# Designing a minibinder for a peptidase A2 domain

The target is a peptidase A2 domain-containing protein from Planctomycetota, and the sequence shown may be a single domain of it.

Target sequence: MEGLLDTGSDDTVFPERVAARIGVDLTHAPTGGASGVGGGTALLRYAEVVLRLSDGREHRQWTARVGFTSAPLKRPLFGFAGFLQYFTASFHGDREEVELTINRLYQGT

The starting binder has 73 residues: SSPIRIPLPDAASPEDARAALAALFDAGAPKYEIRESEENGRPVVTITYEYLRRNEDGEPEPFAFPSITIEKK

Modelled complex:
Amino acid sequence: MEGLLDTGSDDTVFPERVAARIGVDLTHAPTGGASGVGGGTALLRYAEVVLRLSDGREHRQWTARVGFTSAPLKRPLFGFAGFLQYFTASFHGDREEVELTINRLYQGT
Amino acid sequence: SSPIRIPLPDAASPEDARAALAALFDAGAPKYEIRESEENGRPVVTITYEYLRRNEDGEPEPFAFPSITIEKK
Repeated sequence: MEGLLDTGSDDTVFPERVAARIGVDLTHAPTGGASGVGGGTALLRYAEVVLRLSDGREHRQWTARVGFTSAPLKRPLFGFAGFLQYFTASFHGDREEVELTINRLYQGT
Repeated sequence: SSPIRIPLPDAASPEDARAALAALFDAGAPKYEIRESEENGRPVVTITYEYLRRNEDGEPEPFAFPSITIEKK
């Protein structure tokens, strides 16, 4: 069975140029491999960064270990690890939205 | 604490909303922008997404996924 929870082991992934722009040195970063990134197996280099999610009214900020790749990405990937794991999602079809509320794993502000 | 709201255009059911949320994060081709800036003298990267939804008149209009800002620990 495939679903959000089943894909939750997928890393949160950004292009390596993001690491360079924020001054994160990946030279000695731990590595891993990821399938499906860029259409095949890609090398990820991991680092801890600060993420902030904002909807314009509320914001949440936390430290997360994320993957960086030199493989082509059409868009950043927001996976379970480092991102979705910290939230409980409440679906509101009548408002066409999902509300993310921090859960017990969240350690941010 | 107050929730962060993610718009899910055209979702009609919890199953559709769950699929739309998964598609948003892993998805297709939302329009997005990566912007570089500084906050308190520190370089940051902000990612914004844009989706189309229908307004009260049935016309498509953009609305955005919450922004994601990334900075060095």

The site includes two target strands, around Val50–Ser54 and Glu96–Leu100, that pair with binder strands. Nearby lie hydrophobic patches around target Phe14, Phe78 and Phe91, bordered by charged residues.

All structures and binding outcomes here are predictions, with no affinity measurements behind them. Each candidate is built on and compared with the incumbent, the best design so far. Substituted residues are always the binder's, and their contacts are the target's.

## Arg5 to Pro, Ala17 to Pro, Tyr49 to Phe

Q: Arg5 touches target Asp55, Glu97 and the like-charged Arg57. Ala17 rests on Phe91, and Tyr49 on Phe78. What do two prolines and a phenylalanine do?

A: They bring a predicted gain, and this candidate becomes the incumbent. Both prolines only graze the target, while Phe49 stays on Phe78. Relief of repulsion from Arg57 may help, though no substitution is tested alone.

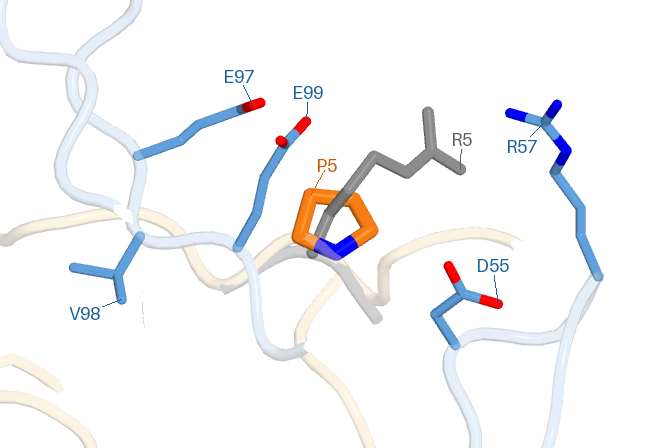
Arg5 to Pro near target Asp55, Arg57 and Glu97, with the old side chain gray, the new one orange and target residues blue. Only one of the repeated predictions is pictured each time, with dashes for its possible hydrogen bonds; the discussion ignores those that don't recur across predictions.

## Ala20 to Leu, Leu24 to Val, Ser37 to Ala

Q: Ala20 grazes target Phe91, Leu24 lies against Val98, and Ser37 brushes Arg21. How does this trio fare?

A: The predicted effect is neutral, so the incumbent stays. Leu20 reaches Phe91 and Ala37 makes a backbone hydrogen bond to Arg21, but the shorter Val24 loses Val98. These changes may cancel.

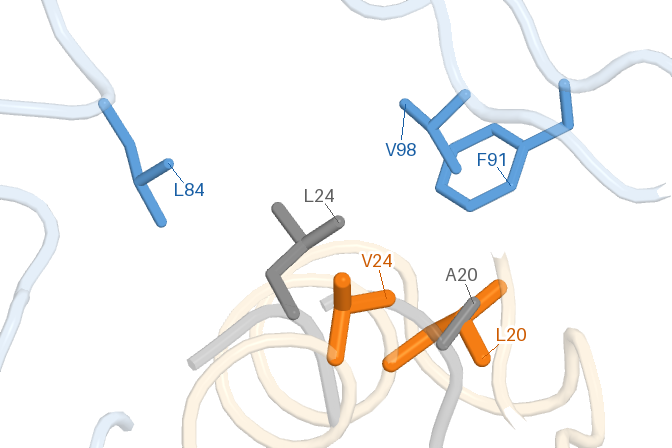
Leu24 to Val and Ala20 to Leu, with target Leu84, Phe91 and Val98.

## Glu36 to Leu, Thr69 to Asn, Glu71 to Asp, Lys72 to Asn

Q: Glu36 forms a salt bridge with target Arg21. Thr69 and Glu71 pair their backbones with Arg52 and Val50, and Lys72 touches Gly23 and Val24. What follows from replacing them?

A: A large predicted loss rules the candidate out. It has no reliable bound arrangement, so new contacts cannot be read. Asparagine and aspartate favor strands poorly, which may undermine the pairing.

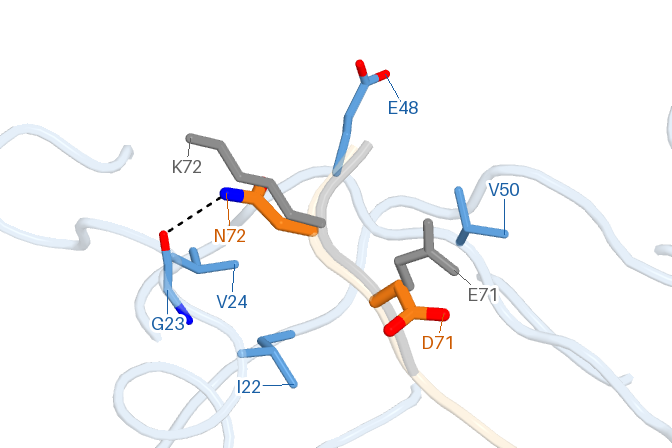
Lys72 to Asn and Glu71 to Asp, with target Gly23, Val24 and Val50.

## Ala20 to Gly, Leu24 to Phe, Ile47 to Leu, Ile70 to Tyr

Q: Ala20 and Leu24 sit by target Phe91 and Val98, and Ile47 meets Phe14 and Pro76. Ile70 nestles among Phe14, Val18, Val49 and Leu51. How does the interface respond?

A: The modelled interaction gets far weaker, and the incumbent stands. The binder cannot be placed with confidence. Tyrosine may be too large and polar for the pocket, and glycine may loosen the helix.

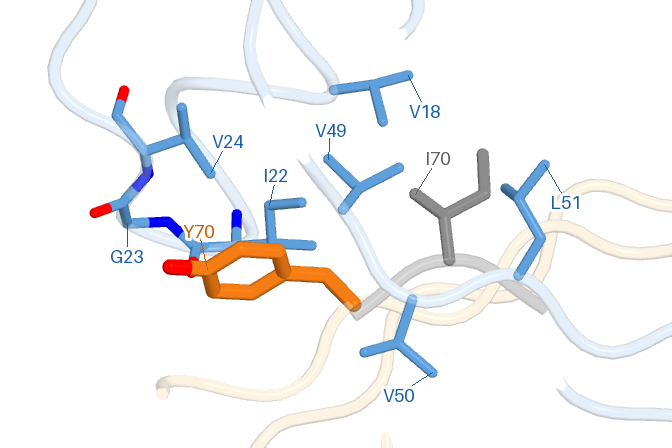
Ile70 to Tyr, overlaid on the incumbent's pose, with target Val18, Ile22, Val49 and Leu51.

## Asp26 to Pro, Phe49 to Trp

Q: Asp26 touches target Arg75 and bonds to it through the backbone, while Phe49 lies on Phe78. What do these two rings change?

A: Predicted binding holds level, and neither is kept. Pro26 retains the hydrogen bond and Trp49 still meets Phe78, where the larger ring finds no additional partner.

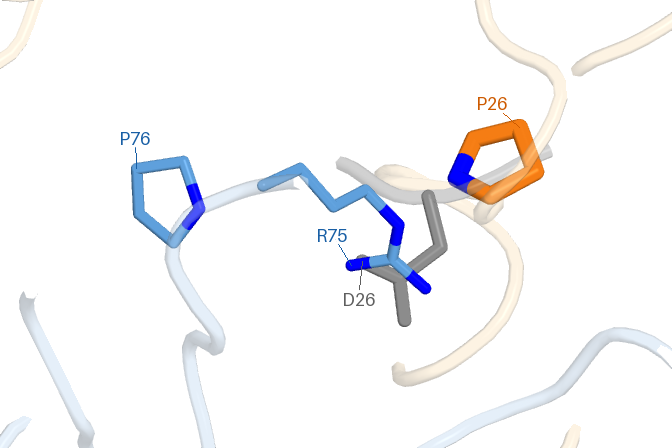
Asp26 to Pro, with target Arg75 and Pro76.

## Asp10 to Pro, Ile34 to Glu, Ile47 to Phe, Pro66 to Ile

Q: Asp10 sits near the like-charged target Glu96, and Ile34 grazes Arg17. Ile47 contacts Phe14 and Pro76, and Pro66 touches Leu53. Where does this combination lead?

A: The predicted effect is positive, and all four carry forward. Pro10 removes a like-charge pairing, Glu34 forms a salt bridge with Arg17, Phe47 adds Val18, and Ile66 rests on Asp55. Better charge matching and fuller packing may both contribute.

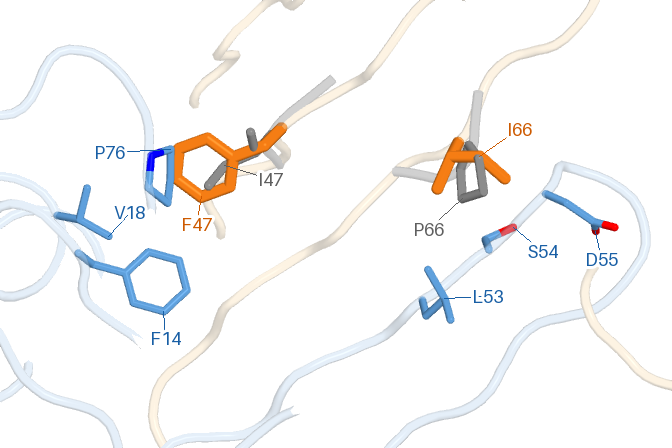
Ile47 to Phe and Pro66 to Ile, with target Phe14, Val18, Asp55 and Pro76.

## Leu8 to Ala, Phe65 to Tyr

Q: Leu8 touches target Phe91 and Glu96–Val98, pairing its backbone with Glu96. Phe65 skims Ser54 and Asp55. Do these side chains matter?

A: There is no clear predicted change, and the incumbent remains. Ala8 loses packing but keeps the backbone bond, which may be the more important contact. Tyr65 stays peripheral.

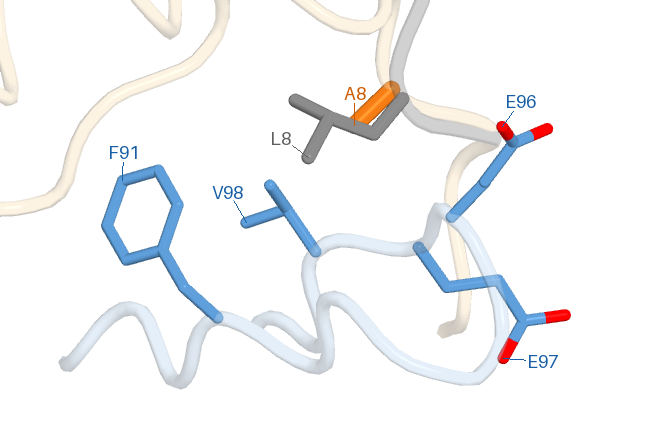
Leu8 to Ala, with target Phe91, Glu96, Glu97 and Val98.

## Pro17 to Ile, Ile66 to Tyr, Ile68 to Glu, Ile70 to Met

Q: Pro17 touches target Phe91, and Ile66 touches Asp55. Ile68 lies against Leu53, Phe78 and Phe83, while Ile70 fills the pocket by Val18 and Leu51. What happens when all four change?

A: The result is a large predicted loss, and the candidate is dropped. Ile17 keeps Phe91, but the strand slips by one residue: Tyr66, Glu68 and Met70 now pair with Ser54, Arg52 and Val50. Glu68 gains a salt bridge with Arg52, yet both hydrophobic anchors are gone. The cost of burying a charge may drive the slip.

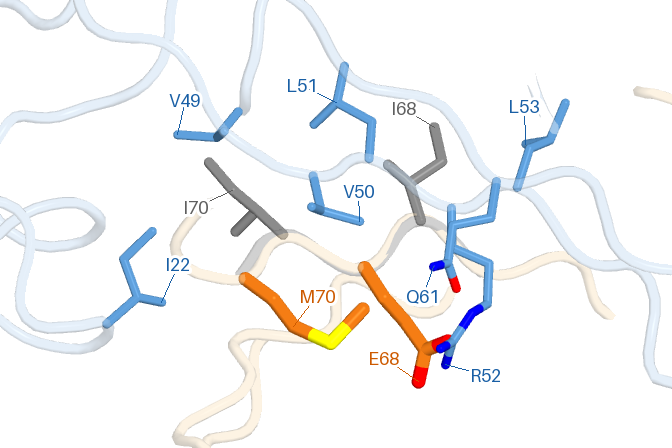
Ile70 to Met and Ile68 to Glu, with target Val50, Leu51, Arg52 and Leu53.

## Arg18 to Lys, Glu71 to Pro

Q: Arg18 hydrogen-bonds to target Thr7, and Glu71 pairs its backbone with Val50. What comes of lysine and proline here?

A: The modelled interaction is about as strong as before, so neither is adopted. Lys18 forms a salt bridge with Asp10. Pro71, lacking an amide hydrogen, loses the pairing but still touches Val50. That bond at the strand's end may be dispensable.

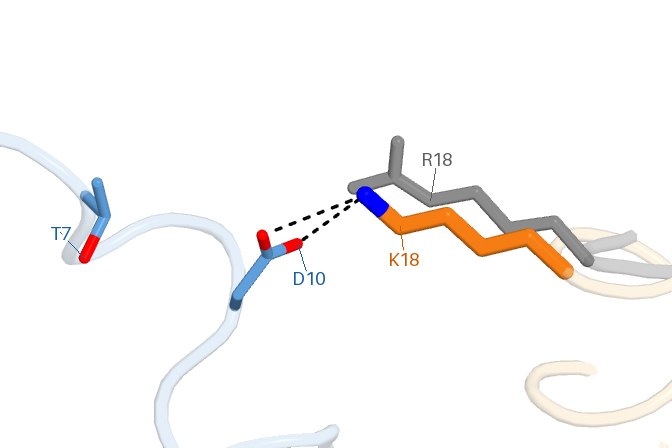
Arg18 to Lys, with target Thr7 and Asp10.

## Pro17 to Leu, Glu36 to Arg, Phe47 to Met, Lys73 to Arg

Q: Pro17 meets target Phe91, and Phe47 covers Phe14, Val18 and Pro76. Glu36 and Lys73 form salt bridges with Arg21 and Glu48. How do the replacements compare?

A: Their predicted effect is negligible, leaving the incumbent in place. Leu17 keeps Phe91, Met47 loses Val18, and Arg73 keeps its bridge while adding Val50. Arg36 faces the like-charged Arg21, and the contacts do not explain why this costs so little.

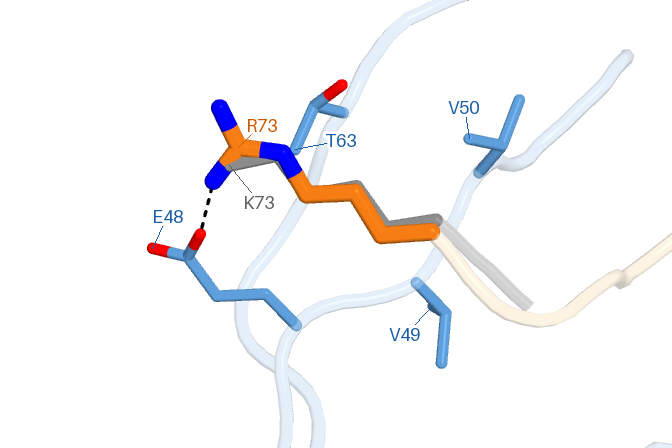
Lys73 to Arg, with target Glu48, Val49, Val50 and Thr63.

## Arg18 to Lys, Phe25 to Glu, Phe47 to Tyr, Thr69 to Val

Q: Arg18 bonds to target Thr7, Phe25 lies on Phe78 and Phe83, Phe47 covers the Phe14 patch, and Thr69 pairs with Arg52. What is the result of exchanging these?

A: Neither a gain nor a loss is predicted, and nothing carries forward. Lys18 and Glu25 make no lasting contact, Tyr47 loses Val18, and Val69 keeps the pairing. New binder contacts with target Leu4 and Leu5 may compensate.

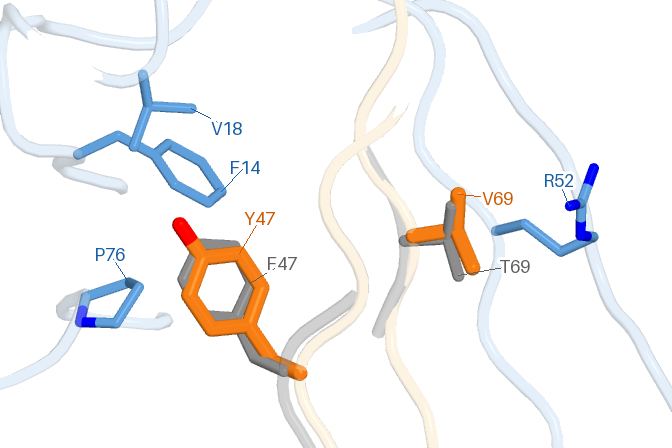
Phe47 to Tyr and Thr69 to Val, with target Phe14, Val18, Arg52 and Pro76.

## Ser2 to Trp, Pro3 to Arg, Ile68 to Tyr

Q: Ser2 touches target Glu58 and Arg60, Pro3 touches Glu99, and Ile68 sits against Leu53, Phe78 and Phe83. What do larger side chains do?

A: The predicted effect is negative, so the incumbent holds. Trp2 takes over binder Ile4's contacts with Leu53 and Leu100, Arg3 forms salt bridges with Glu97 and Glu99, and Tyr68 keeps the same neighbors. The shifted first strand or a crowded position 68 may outweigh the new contacts.

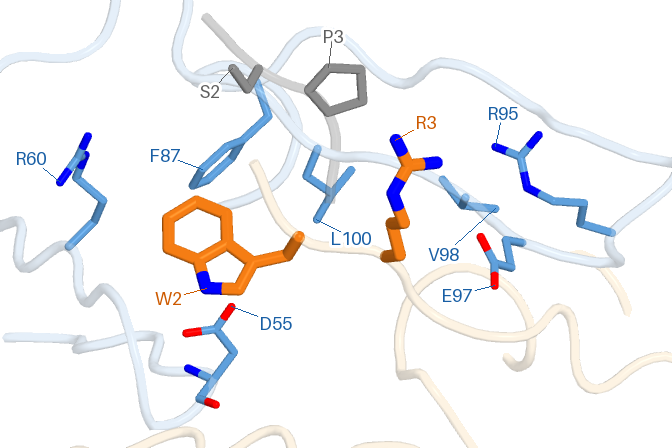
Ser2 to Trp and Pro3 to Arg, with the old binder overlaid on the new pose, near target Phe87, Glu97 and Leu100.

## Ile4 to Val, Tyr32 to Leu, Glu36 to Asp, Ile66 to Val

Q: Ile4 touches target Leu53, Asp55, Glu58 and Arg60 and pairs with Leu100. Tyr32, Glu36 and Ile66 meet Arg75, Arg21 and Asp55, respectively. What does trimming them do?

A: Modelled strength is essentially unchanged, and the candidate is set aside. Val4 keeps Leu53, Asp55 and its pairing, Leu32 and Asp36 keep their partners, and Val66 makes only light contact. The lost packing seems secondary.

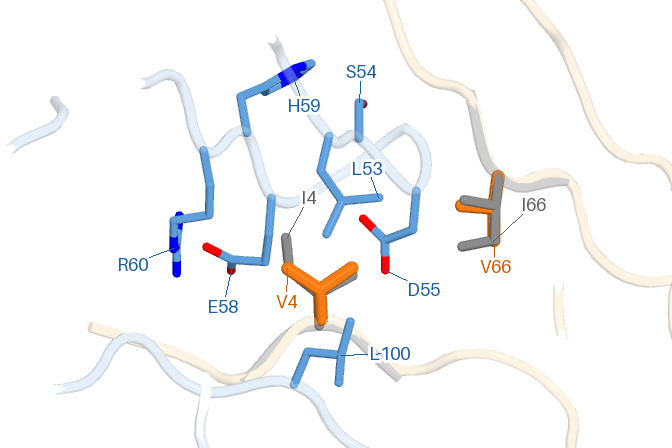
Ile4 to Val and Ile66 to Val, with target Leu53, Asp55 and Leu100.

## Ile6 to Met, Ser67 to Thr

Q: Ile6 pairs with target Val98 and touches Leu100, while Ser67 pairs with Ser54. How do these strand substitutions fare?

A: The prediction is a tie, so the incumbent continues. Met6 also reaches Leu53, and both backbone pairings survive, which probably explains the tolerance.

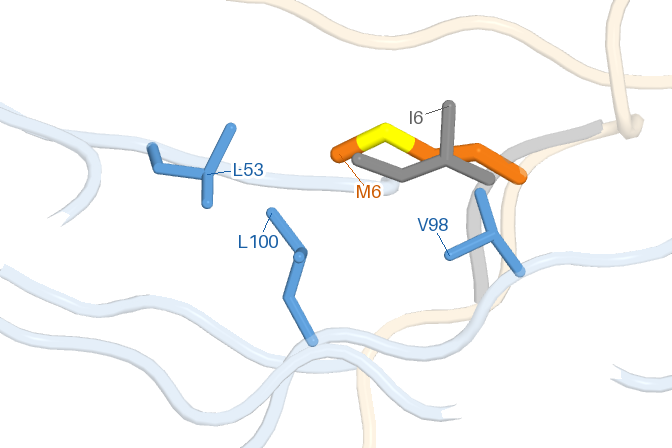
Ile6 to Met, with target Leu53, Val98 and Leu100.

## Leu8 to Tyr, Phe25 to Tyr

Q: Leu8 lies by target Phe91 and pairs with Glu96, and Phe25 rests on Phe78 and Phe83. What do two tyrosines bring?

A: They make little predicted difference and are not retained. Tyr8 keeps the pairing and adds Leu5, while Tyr25 loses steady contact. As with Glu25, contacts gained elsewhere may offset that loss.

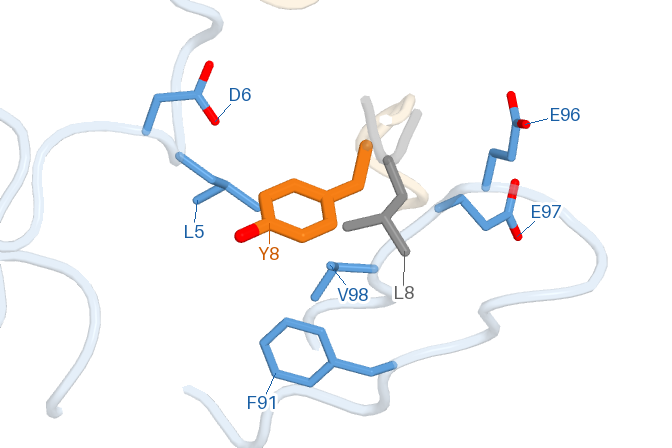
Leu8 to Tyr, with target Leu5, Phe91 and Glu96.

## Asp26 to Gln, Ala64 to Lys

Q: Asp26 makes a backbone hydrogen bond to target Arg75, and Ala64 has no lasting contact. What happens with longer polar side chains?

A: The modelled interaction gets stronger, making this the incumbent. Gln26 keeps the bond, lies against Arg75 and hydrogen-bonds to Pro76's backbone. Lys64 forms a salt bridge with Asp55, despite nearby Arg57. Extra reach at either position could be responsible.

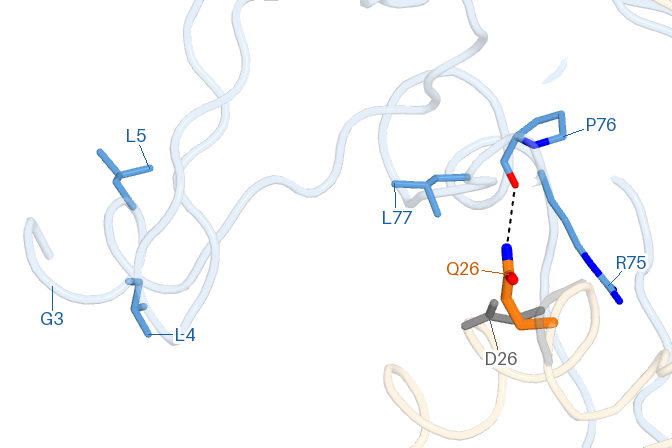
Asp26 to Gln, with target Arg75, Pro76 and Leu77.

## Pro3 to Val, Lys31 to Ala, Tyr32 to Trp, Pro43 to Ala

Q: Pro3 touches target Glu99, and Lys31 grazes Arg75. Tyr32 lies on Arg75 and Pro76, and Pro43 on Arg21 and Ile22. How does this set compare?

A: It gives a predicted loss and is discarded. Val3 adds Thr101 and Trp32 trades Pro76 for Lys74, while Ala31 loses contact and Ala43 nearly does. Thinner packing or the loss of two rigid prolines may be the cause.

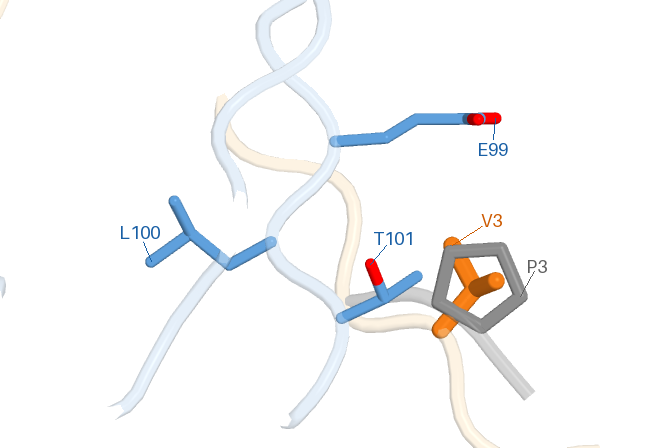
Pro3 to Val, with target Glu99, Leu100 and Thr101.

## The resulting design

The best design carries Pro5, Pro10, Pro17, Gln26, Glu34, Phe47, Phe49, Lys64 and Ile66. It shows a large predicted gain over the start, with a confidently modelled interface.

Final sequence: SSPIPIPLPPAASPEDPRAALAALFQAGAPKYEERESEENGRPVVTFTFEYLRRNEDGEPEPFKFISITIEKK

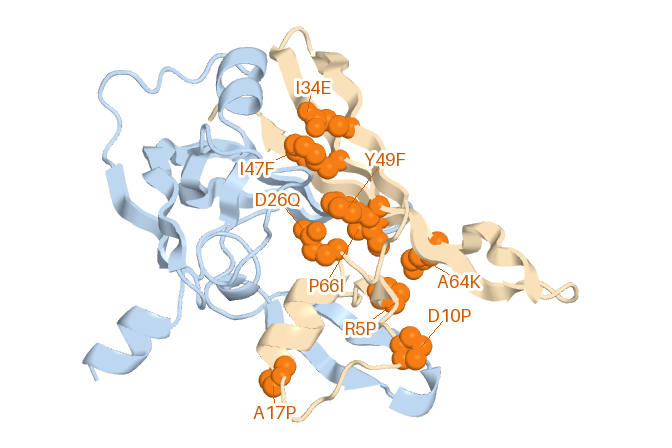
The final complex, with the target pale blue, the binder pale orange and side chains that differ from the start as orange spheres.

## What this target wants

The predictions favor two strand pairings kept in register: binder positions 4, 6 and 8 with target Leu100, Val98 and Glu96, and positions 67 and 69 with target Ser54 and Arg52. Side chains at most of these positions can vary modestly.

Binder Ile68 and Ile70 appear to be the hydrophobic anchors. Every candidate changing either is predicted to weaken, although always alongside other substitutions. Binder Phe47 and Phe49 suit the target's Phe14 and Phe78 patches, with some latitude.

Around the rim, the predictions favor binder Glu34 facing target Arg17, Lys64 facing Asp55, Gln26 reaching Pro76, and uncharged residues at 5 and 10. They argue against charge or extra bulk at the anchors, poor strand formers such as asparagine at 69, and added contacts that shift a strand's register.